The starting design is a 122-residue nanobody set against a helical face of a DUF4398 domain-containing protein from a candidate division NC10 bacterium. All structures and binding effects here are computed, not measured.

Target: MGPAMTEEERAKKTAHLENSRTLGEQAYDDMYEKAHSPSAATACYNNAKEAFYAAINAANELGLTDEARRLEARLQHIKAVFRNQFP

Starting nanobody: QVQLVESGGGLVQAGGSLRLSCAASGRTSNILRIGWFRQAPGKERDIVAAINIYTGSTYYADSVKGRFTISRDNAKNTVYLQMNSLKPEDTAVYYCNARVEDYERPLLIDSWGQGTQVTVSS

Backbone model:
């Protein structure tokens, strides 16, 4: 749990977490869709990473330890897919 | 492994409706995205509609927006394509597709059904 957070601030951070997770998953799906273009696939991958970093940060600030761990594992899987399938 | 079986295709008059079903089996918990593609004779296979399992987001090709609806039943192993206001241009073989996570190699792969014919007559 970070510094004292109002109900309104907590709600806003929770929405940010969900939006960031959704953007990350969409970027990951787009990465595969763009596999024919290495530069486009890499851009999608970078967008996915940035979105997941934002989601992980939001989960940590909310004290959602299990959610943060699941997001970290998801991101590591996405990184591994990129390295294995898009080298 | 994920196996996909399509059903619900057939012959219908222009302006009519059909509902396609895709039943998924096997390692269905590994599915990232599931949807529908179609291929008319002499053309490439094109995406029609898809649903992302992680986000619930749907995608529709411009040519079918407002006419087709993709949905998932509560059992989560069957996806439907409701096709309304059908046009002769919708005539194609419709394929169910699943984008599947392989956590061991790792990589993403596509799994395909055998397809179901949809024919829309004037």
């Amino acid at each position: 749990m970070g510094p004292a957070m109002t109900e309104e601030e907590r709600a806003k951070k929770t929405a940010h977490l969900e939006n960031s997770r959704t953007l990350g998953e969409q970027a990951y799906d787009d990465m595969y869709e763009k596999a024919h273009s290495p530069s486009a696939a890499t851009a999608c991958y970078n967008n996915a990473k940035e979105a997941f970093y934002a989601a992980i940060n939001a989960a940590n600030e909310l004290g959602l330890t299990d959610e943060a761990r699941r997001l970290e594992a998801r991101l590591q899987h996405i990184k591994a897919v990129f390295r294995n399938q898009f080298p | 492994q994920v196996q996909l079986v399509e059903s619900g295709g057939g012959l219908v008059q222009a302006g009519g409706s059909l509902r396609l079903s895709c039943a998924a089996s096997g390692r269905t918990s590994n599915i990232l995205r599931i949807g529908w593609f179609r291929q008319a004779p002499g053309k490439e296979r094109d995406i029609v509609a898809a649903i992302n399992i992680y986000t619930g987001s749907t995608y529709y090709a411009d040519s079918v927006k407002g006419r087709f609806t993709i949905s998932r039943d509560n059992a989560k192993n069957t996806v439907y394509l409701q096709m309304n206001s059908l046009k002769p241009e919708d005539t194609a073989v419709y394929y169910c597709n699943a984008r599947v996570e392989d956590y061991e190699r790792p990589l993403l792969i596509d799994s395909w059904g055998q397809g179901t014919q949809v024919t829309v007559s004037s």

Numbering runs sequentially along each chain, with no antibody scheme. CDR1 and CDR2 lie along the target's stretch from Arg21 to Glu33. CDR3 spans that helix and the target's helical run from Arg74 to Gln85, pairing Arg99 with the target's Asp29 and Glu33, and Glu101 with its Arg74. Each new design is made from, and compared with, the best so far, which I call the template.

The first design combines Ser57Arg in CDR2, where serine grazes the target's Gln26, with Leu107Ile in CDR3, where leucine rests on its Gln85. The predicted outcome is a gain in binding. Ile107 keeps its contact and the longer Arg57 now packs against Gln26, which may be what helps, though the two are not tested apart. This becomes the template.

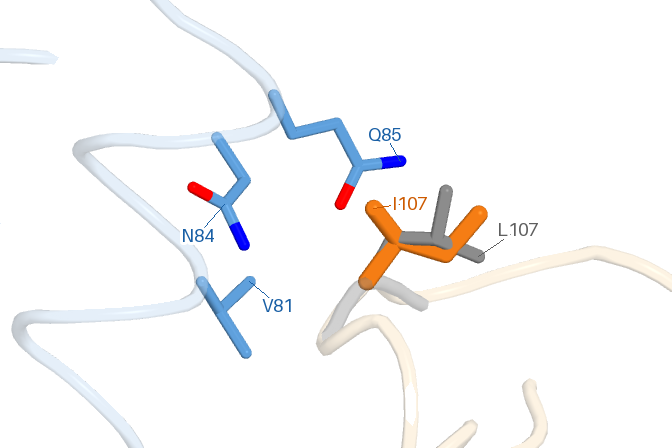
Leu107Ile beside the target's Val81, Asn84 and Gln85, with the old side chain gray, the new one orange and target residues blue. These views use one predicted model apiece and draw its polar contacts as dashes; some don't hold up in repeat predictions, and the text doesn't count them.

Next come Arg99Lys, Tyr103Leu and Asp110Asn, all in CDR3. Arg99 forms salt bridges with the target's Asp29 and Glu33, Tyr103 lies on its His77, and Asp110 hydrogen-bonds to its Tyr32. This binder is expected to bind far less tightly, and no reliable pose emerges. Lysine may bridge two carboxylates less well than arginine, but any of the three could be responsible.

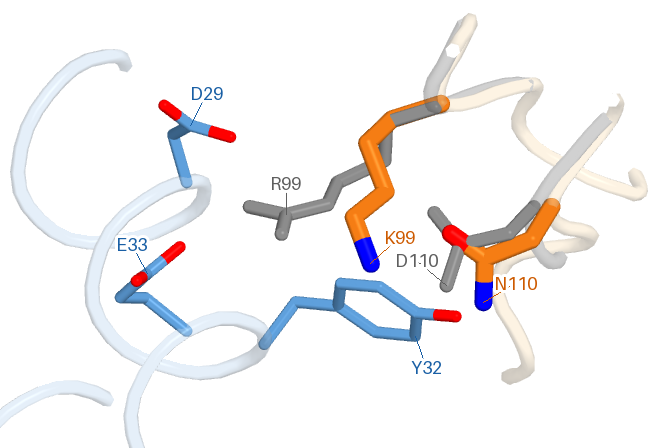
Arg99Lys and Asp110Asn, overlaid on the template's pose, near the target's Asp29, Tyr32 and Glu33.

Glu101Asp and Asp110Glu exchange the lengths of two acids. Glu101 engages the target's Tyr28, His77 and Arg74, while Asp110 bonds to its Tyr32. The pair severely compromises predicted affinity. Both charges are conserved, and with no trustworthy placement the contacts offer no explanation.

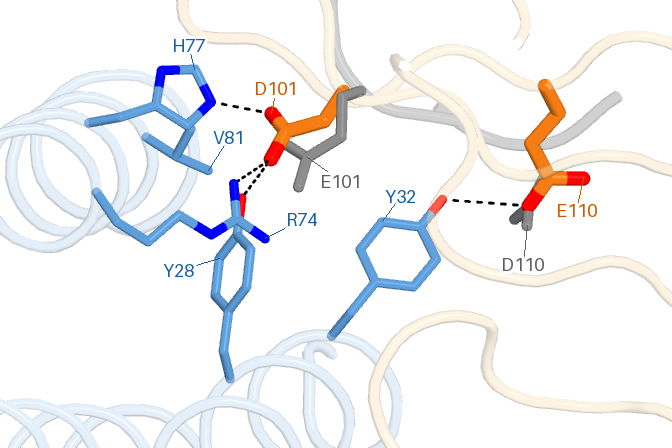
Glu101Asp and Asp110Glu among the target's Tyr28, Tyr32, Arg74 and His77.

Tyr54Ile replaces a CDR2 ring lying on the target's Glu25 and Arg74, and Leu108Ile alters a CDR3 side chain against its Tyr28 and Tyr32. For this variant, computed affinity declines steeply. The nanobody finds no settled position, leaving the cause open.

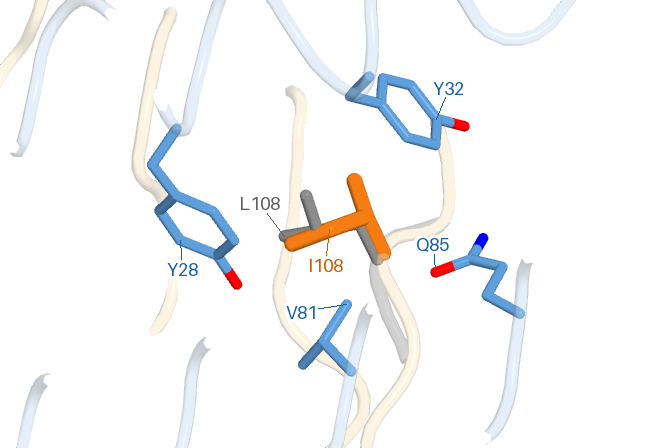
Leu108Ile, overlaid on the template's pose, with the target's Tyr28, Tyr32, Val81 and Gln85.

Leu32His, Thr55Asn and Pro106Gln change one residue in each loop. On the target, Leu32 touches Tyr28, Thr55 touches Thr22 and Glu25, and Pro106 covers Ala80 and Val81. The modelled result is a loss of binding. His32 turns to hydrogen-bond with Asp29, Asn55 gives up Glu25, and Gln106 gives up Val81. The new polar contacts, including one from Tyr54 to the target's Arg74, apparently do not repay the lost packing.

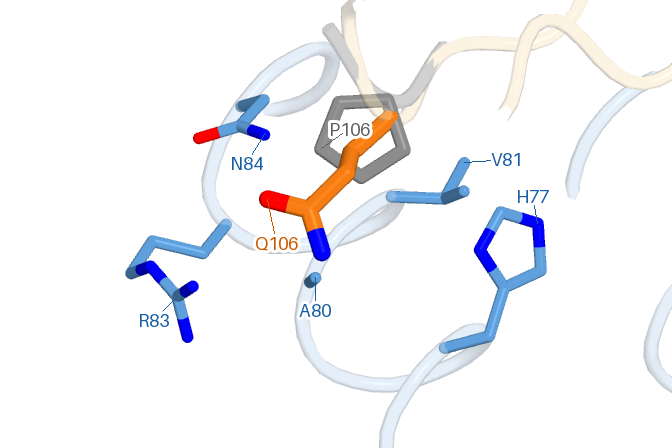
Pro106Gln beside the target's Ala80, Val81 and Asn84.

Leu32Phe enlarges the residue on the target's Tyr28, and Arg105Trp changes one that holds its Asn84 through the backbone. The binder is predicted to bind much less tightly. Yet Phe32 keeps Tyr28 and adds Asp29, and Trp105 keeps the backbone bond, so the contacts do not account for the drop.

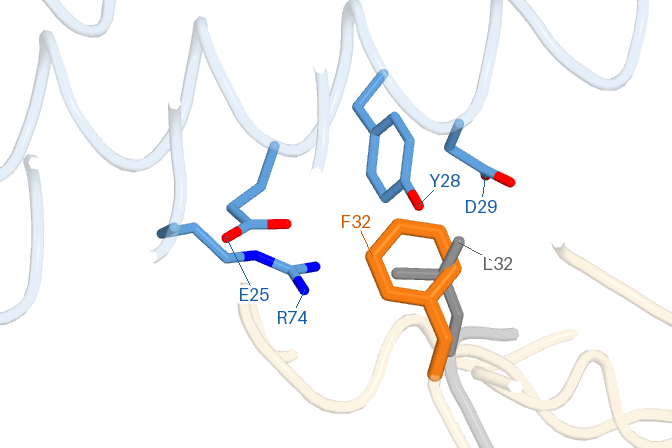
Leu32Phe near the target's Tyr28 and Asp29.

Tyr54Ser removes the ring from the target's Glu25 and Arg74, while Arg105Tyr changes the residue backbone-bonded to its Asn84. Together they badly weaken modelled affinity, and the placement is uncertain. Serine may be too small to cover Glu25, though an aromatic residue at 105 is common to this design and the previous one.

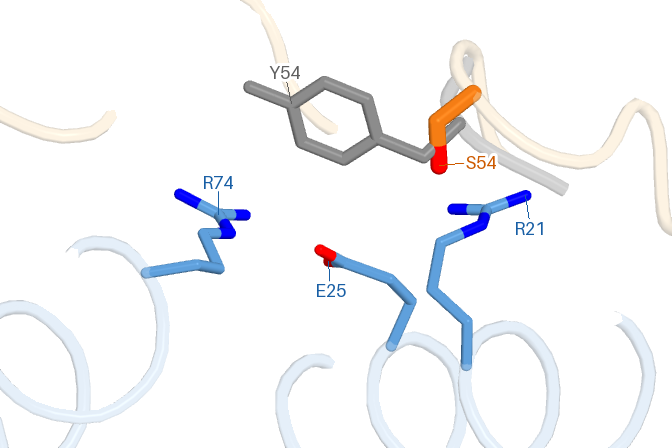
Tyr54Ser, overlaid on the template's pose, with the target's Arg21, Glu25 and Arg74.

Arg57Gln neutralizes the residue against the target's Gln26, and Ile109Arg puts a charge where isoleucine only brushes its Tyr32. Predicted affinity falls sharply, with no dependable pose. Losing a cation near the target's acidic helix could matter, as could forcing one into a hydrophobic position in CDR3.

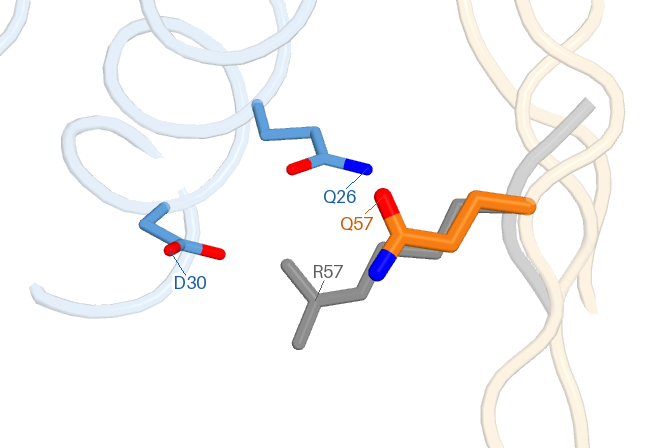
Arg57Gln, overlaid on the template's pose, beside the target's Gln26 and Asp30.

Arg57Lys keeps the charge beside the target's Gln26, and Asp110Ser shortens the residue bonded to its Tyr32. The computed outcome is a large loss of binding, again without a credible complex. Either a positive charge alone is insufficient at 57, or 110 needs its carboxylate, or both.

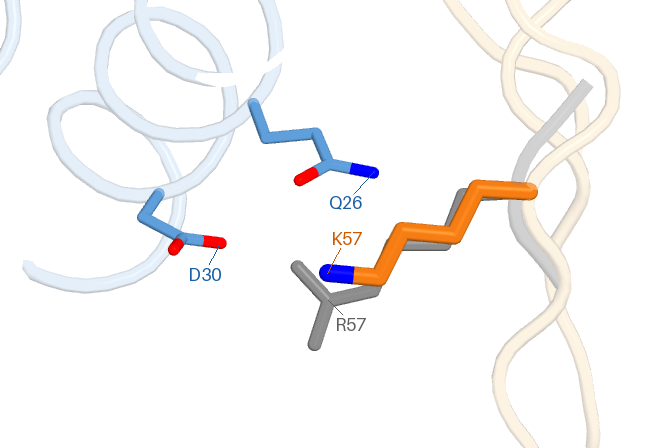
Arg57Lys, overlaid on the template's pose, near the target's Gln26 and Asp30.

Leu108Ile, Ile109Val and Asp110Glu alter three neighbors that all meet the target's Tyr32: Leu108 packs on it and on Tyr28, Ile109 skims it, and Asp110 hydrogen-bonds to it. This binder is expected to bind more tightly. Ile108 now also reaches the target's Val81, Glu110 keeps the hydrogen bond, and Val109 makes no consistent contact. Arg99 and Glu101 add packing on the target's Glu33 and His77, suggesting a snugger fit for the whole loop. All three pass into the template, although two appeared earlier in poorly scoring pairs.

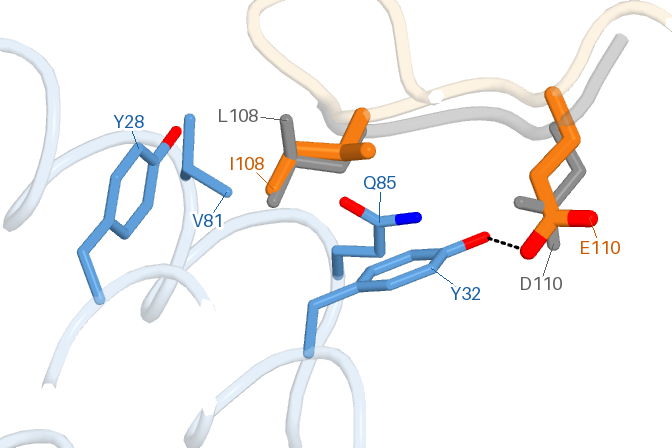
Leu108Ile and Asp110Glu against the target's Tyr28, Tyr32, Val81 and Gln85.

Glu101Pro replaces the acid that binds the target's Tyr28, His77 and Arg74, and Val109Ile restores a residue at the margin of the interface. The substitutions greatly reduce predicted affinity, and no convincing pose remains. Proline is the likelier cause, since it cannot make those side-chain bonds and constrains the backbone, whereas earlier templates carried Ile109.

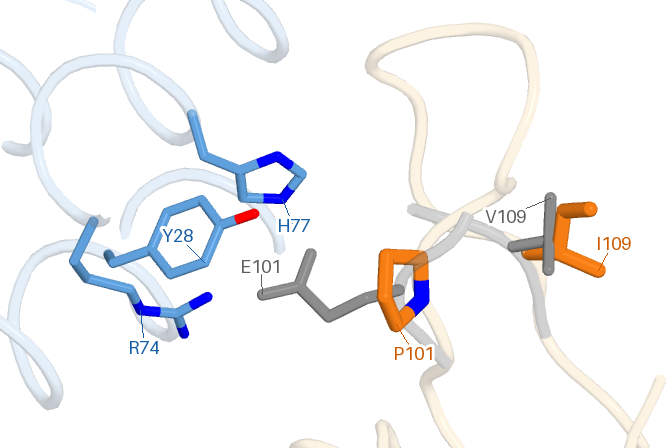
Glu101Pro and Val109Ile, overlaid on the template's pose, with the target's Tyr28, Arg74 and His77.

Tyr54Ile now comes with Glu101Asp. Both old residues touch the target's Arg74, with Tyr54 also on its Glu25 and Glu101 on its Tyr28 and His77. For this variant, modelled affinity improves. Asp101 keeps all of glutamate's partners, and Ile54 retains only Glu25. Arg57 gains a salt bridge to the target's Asp29, while Arg99 loses its bond to that residue's backbone and its packing on Glu33. The smaller side chains may let the loops settle differently. Both join the template; each had been part of a large predicted loss, so context evidently matters.

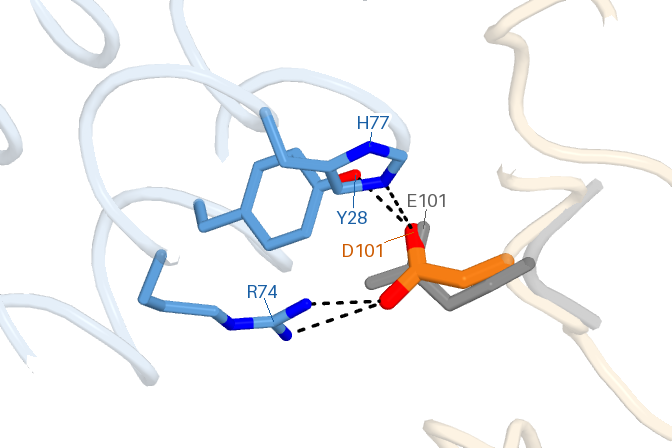
Glu101Asp among the target's Tyr28, Arg74 and His77.

Ile54Arg changes the residue on the target's Glu25. It is accompanied by two reversions, Asp101Glu at the target's Tyr28, His77 and Arg74, and Ile108Leu at its Tyr28, Tyr32 and Val81. The predicted outcome is a loss of binding. The reverted residues keep their partners. Arg54 forms a salt bridge with Glu25 but sits close to Arg74, which loses a hydrogen bond from the binder's Tyr103. Repulsion between the arginines plausibly contributes.

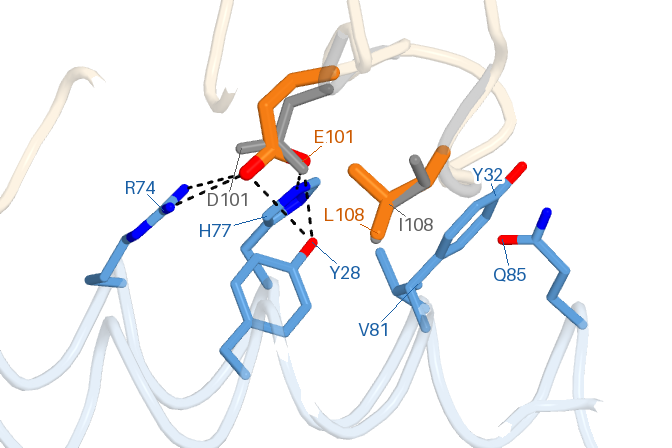
Asp101Glu and Ile108Leu with the target's Tyr28, Tyr32, Arg74, His77 and Val81.

Thr55Val removes a hydroxyl lying among the target's Thr22, Glu25 and Gln26, and Arg105Val changes the residue whose backbone binds its Asn84. The binder is expected to bind less tightly. Val105 preserves that bond, but Val55 loses Gln26. Threonine may suit this polar patch better, though a cost from removing Arg105 cannot be excluded.

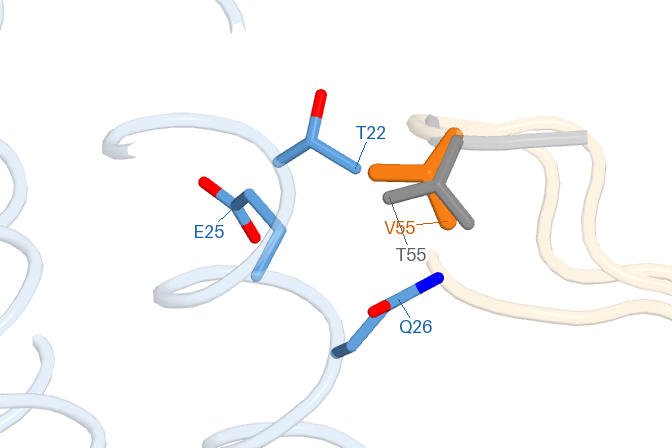
Thr55Val beside the target's Thr22, Glu25 and Gln26.

Arg33Asn shortens a CDR1 residue that by now only grazes the target's Asp29 and Glu33, and Pro106Met replaces the proline on its Ala80. The pair leaves predicted affinity about the same. Asn33 hydrogen-bonds to Asp29 and Met106 extends to the target's His77, but Arg57 loses its salt bridge to Asp29. These effects may cancel, and the template is unchanged.

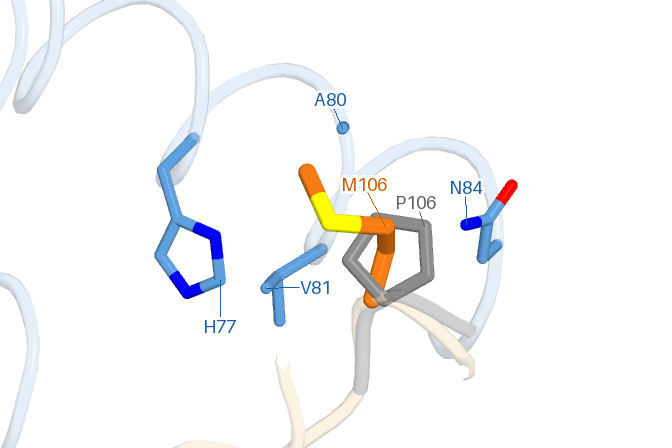
Pro106Met near the target's His77, Ala80 and Asn84.

Tyr103Leu removes a ring that rests on the target's His77 and hydrogen-bonds to its Arg74, while Ile107Phe enlarges the residue on its Gln85. Computed affinity declines markedly, with no reliable placement. Leucine cannot supply that hydrogen bond, and both designs containing it fare badly, though it is never tested alone.

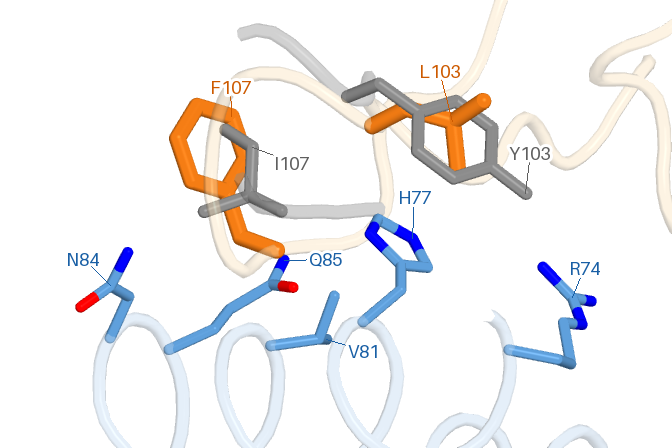
Tyr103Leu and Ile107Phe, overlaid on the template's pose, with the target's Arg74, His77 and Gln85.

Arg33Tyr and Asp102Tyr put rings at two lightly engaged positions, the first by the target's Asp29 and Glu33, the second by its His77. The modelled outcome is a large loss of binding, and the pose is uncertain. So little contact is at stake that crowding or a change in loop shape seems a likelier reason.

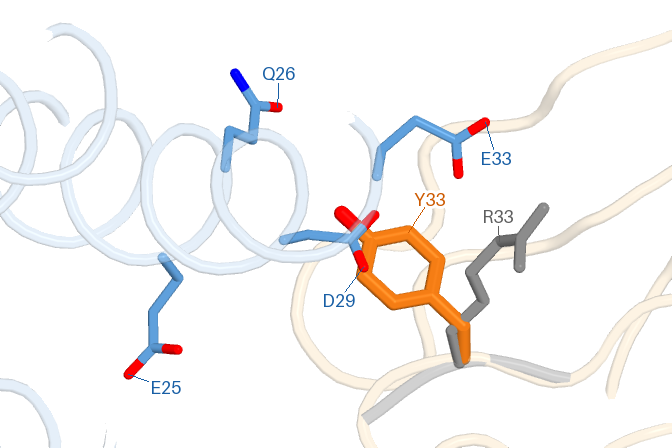
Arg33Tyr, overlaid on the template's pose, near the target's Asp29 and Glu33.

Asp101Ser removes the carboxylate held by the target's Tyr28, His77 and Arg74, and Ile108Phe enlarges the residue against its Tyr28, Tyr32 and Val81. This binder is predicted to bind far less tightly, and no well-defined complex forms. Serine cannot make the salt bridge and phenylalanine may not fit between the helices; either could suffice.

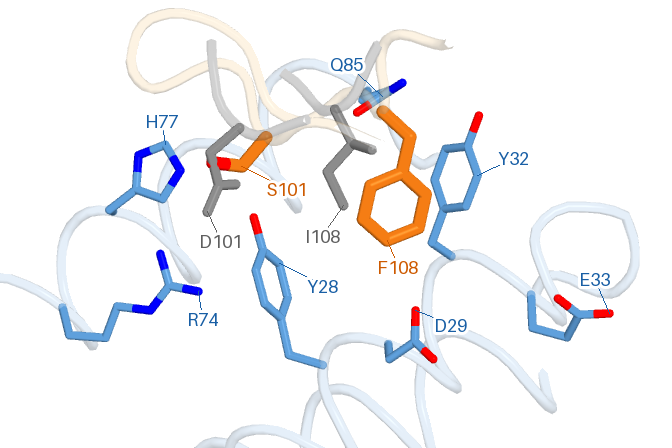
Ile108Phe and Asp101Ser, overlaid on the template's pose, among the target's Tyr28, Tyr32, Arg74 and His77.

The best design overall is the template reached with Tyr54Ile and Glu101Asp, which also carries Ser57Arg, Leu107Ile, Leu108Ile, Ile109Val and Asp110Glu. It has a confidently modelled interface and is predicted to bind far better than the start.

Final nanobody: QVQLVESGGGLVQAGGSLRLSCAASGRTSNILRIGWFRQAPGKERDIVAAINIITGRTYYADSVKGRFTISRDNAKNTVYLQMNSLKPEDTAVYYCNARVDDYERPIIVESWGQGTQVTVSS

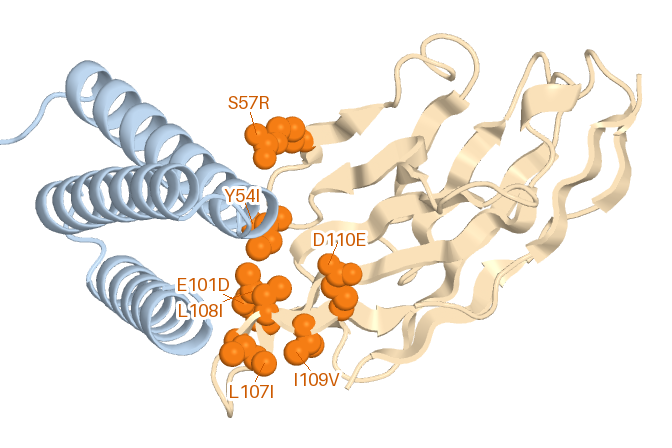
The final complex, with the target pale blue, the binder pale orange and side chains that differ from the start as orange spheres.

The predictions favor a binder whose CDR3 ties the target's two helical stretches together. They favor an acid at 101, here aspartate, for the target's Tyr28, His77 and Arg74, with Tyr103 alongside. Position 108 suits an aliphatic side chain against the target's Tyr28, Tyr32 and Val81, and 110 an acid bonded to Tyr32. Arginines at 57 and 99 complement the target's acidic Asp29, Asp30 and Glu33. Around this core, Leu32, Ile54, Thr55 and Ile107 supply compact packing, and the backbone at 105, 106 and 108 holds the target's Asn84 and Gln85.

The predictions disfavor designs that remove the acid at 101 or 110, replace Arg57, Arg99 or Tyr103, put a positive charge at 54 beside the target's Arg74, or add aromatic bulk in CDR1 or CDR3. Because every substitution came with others, these preferences are inferences, and even conservative changes are best judged together with the rest of the interface.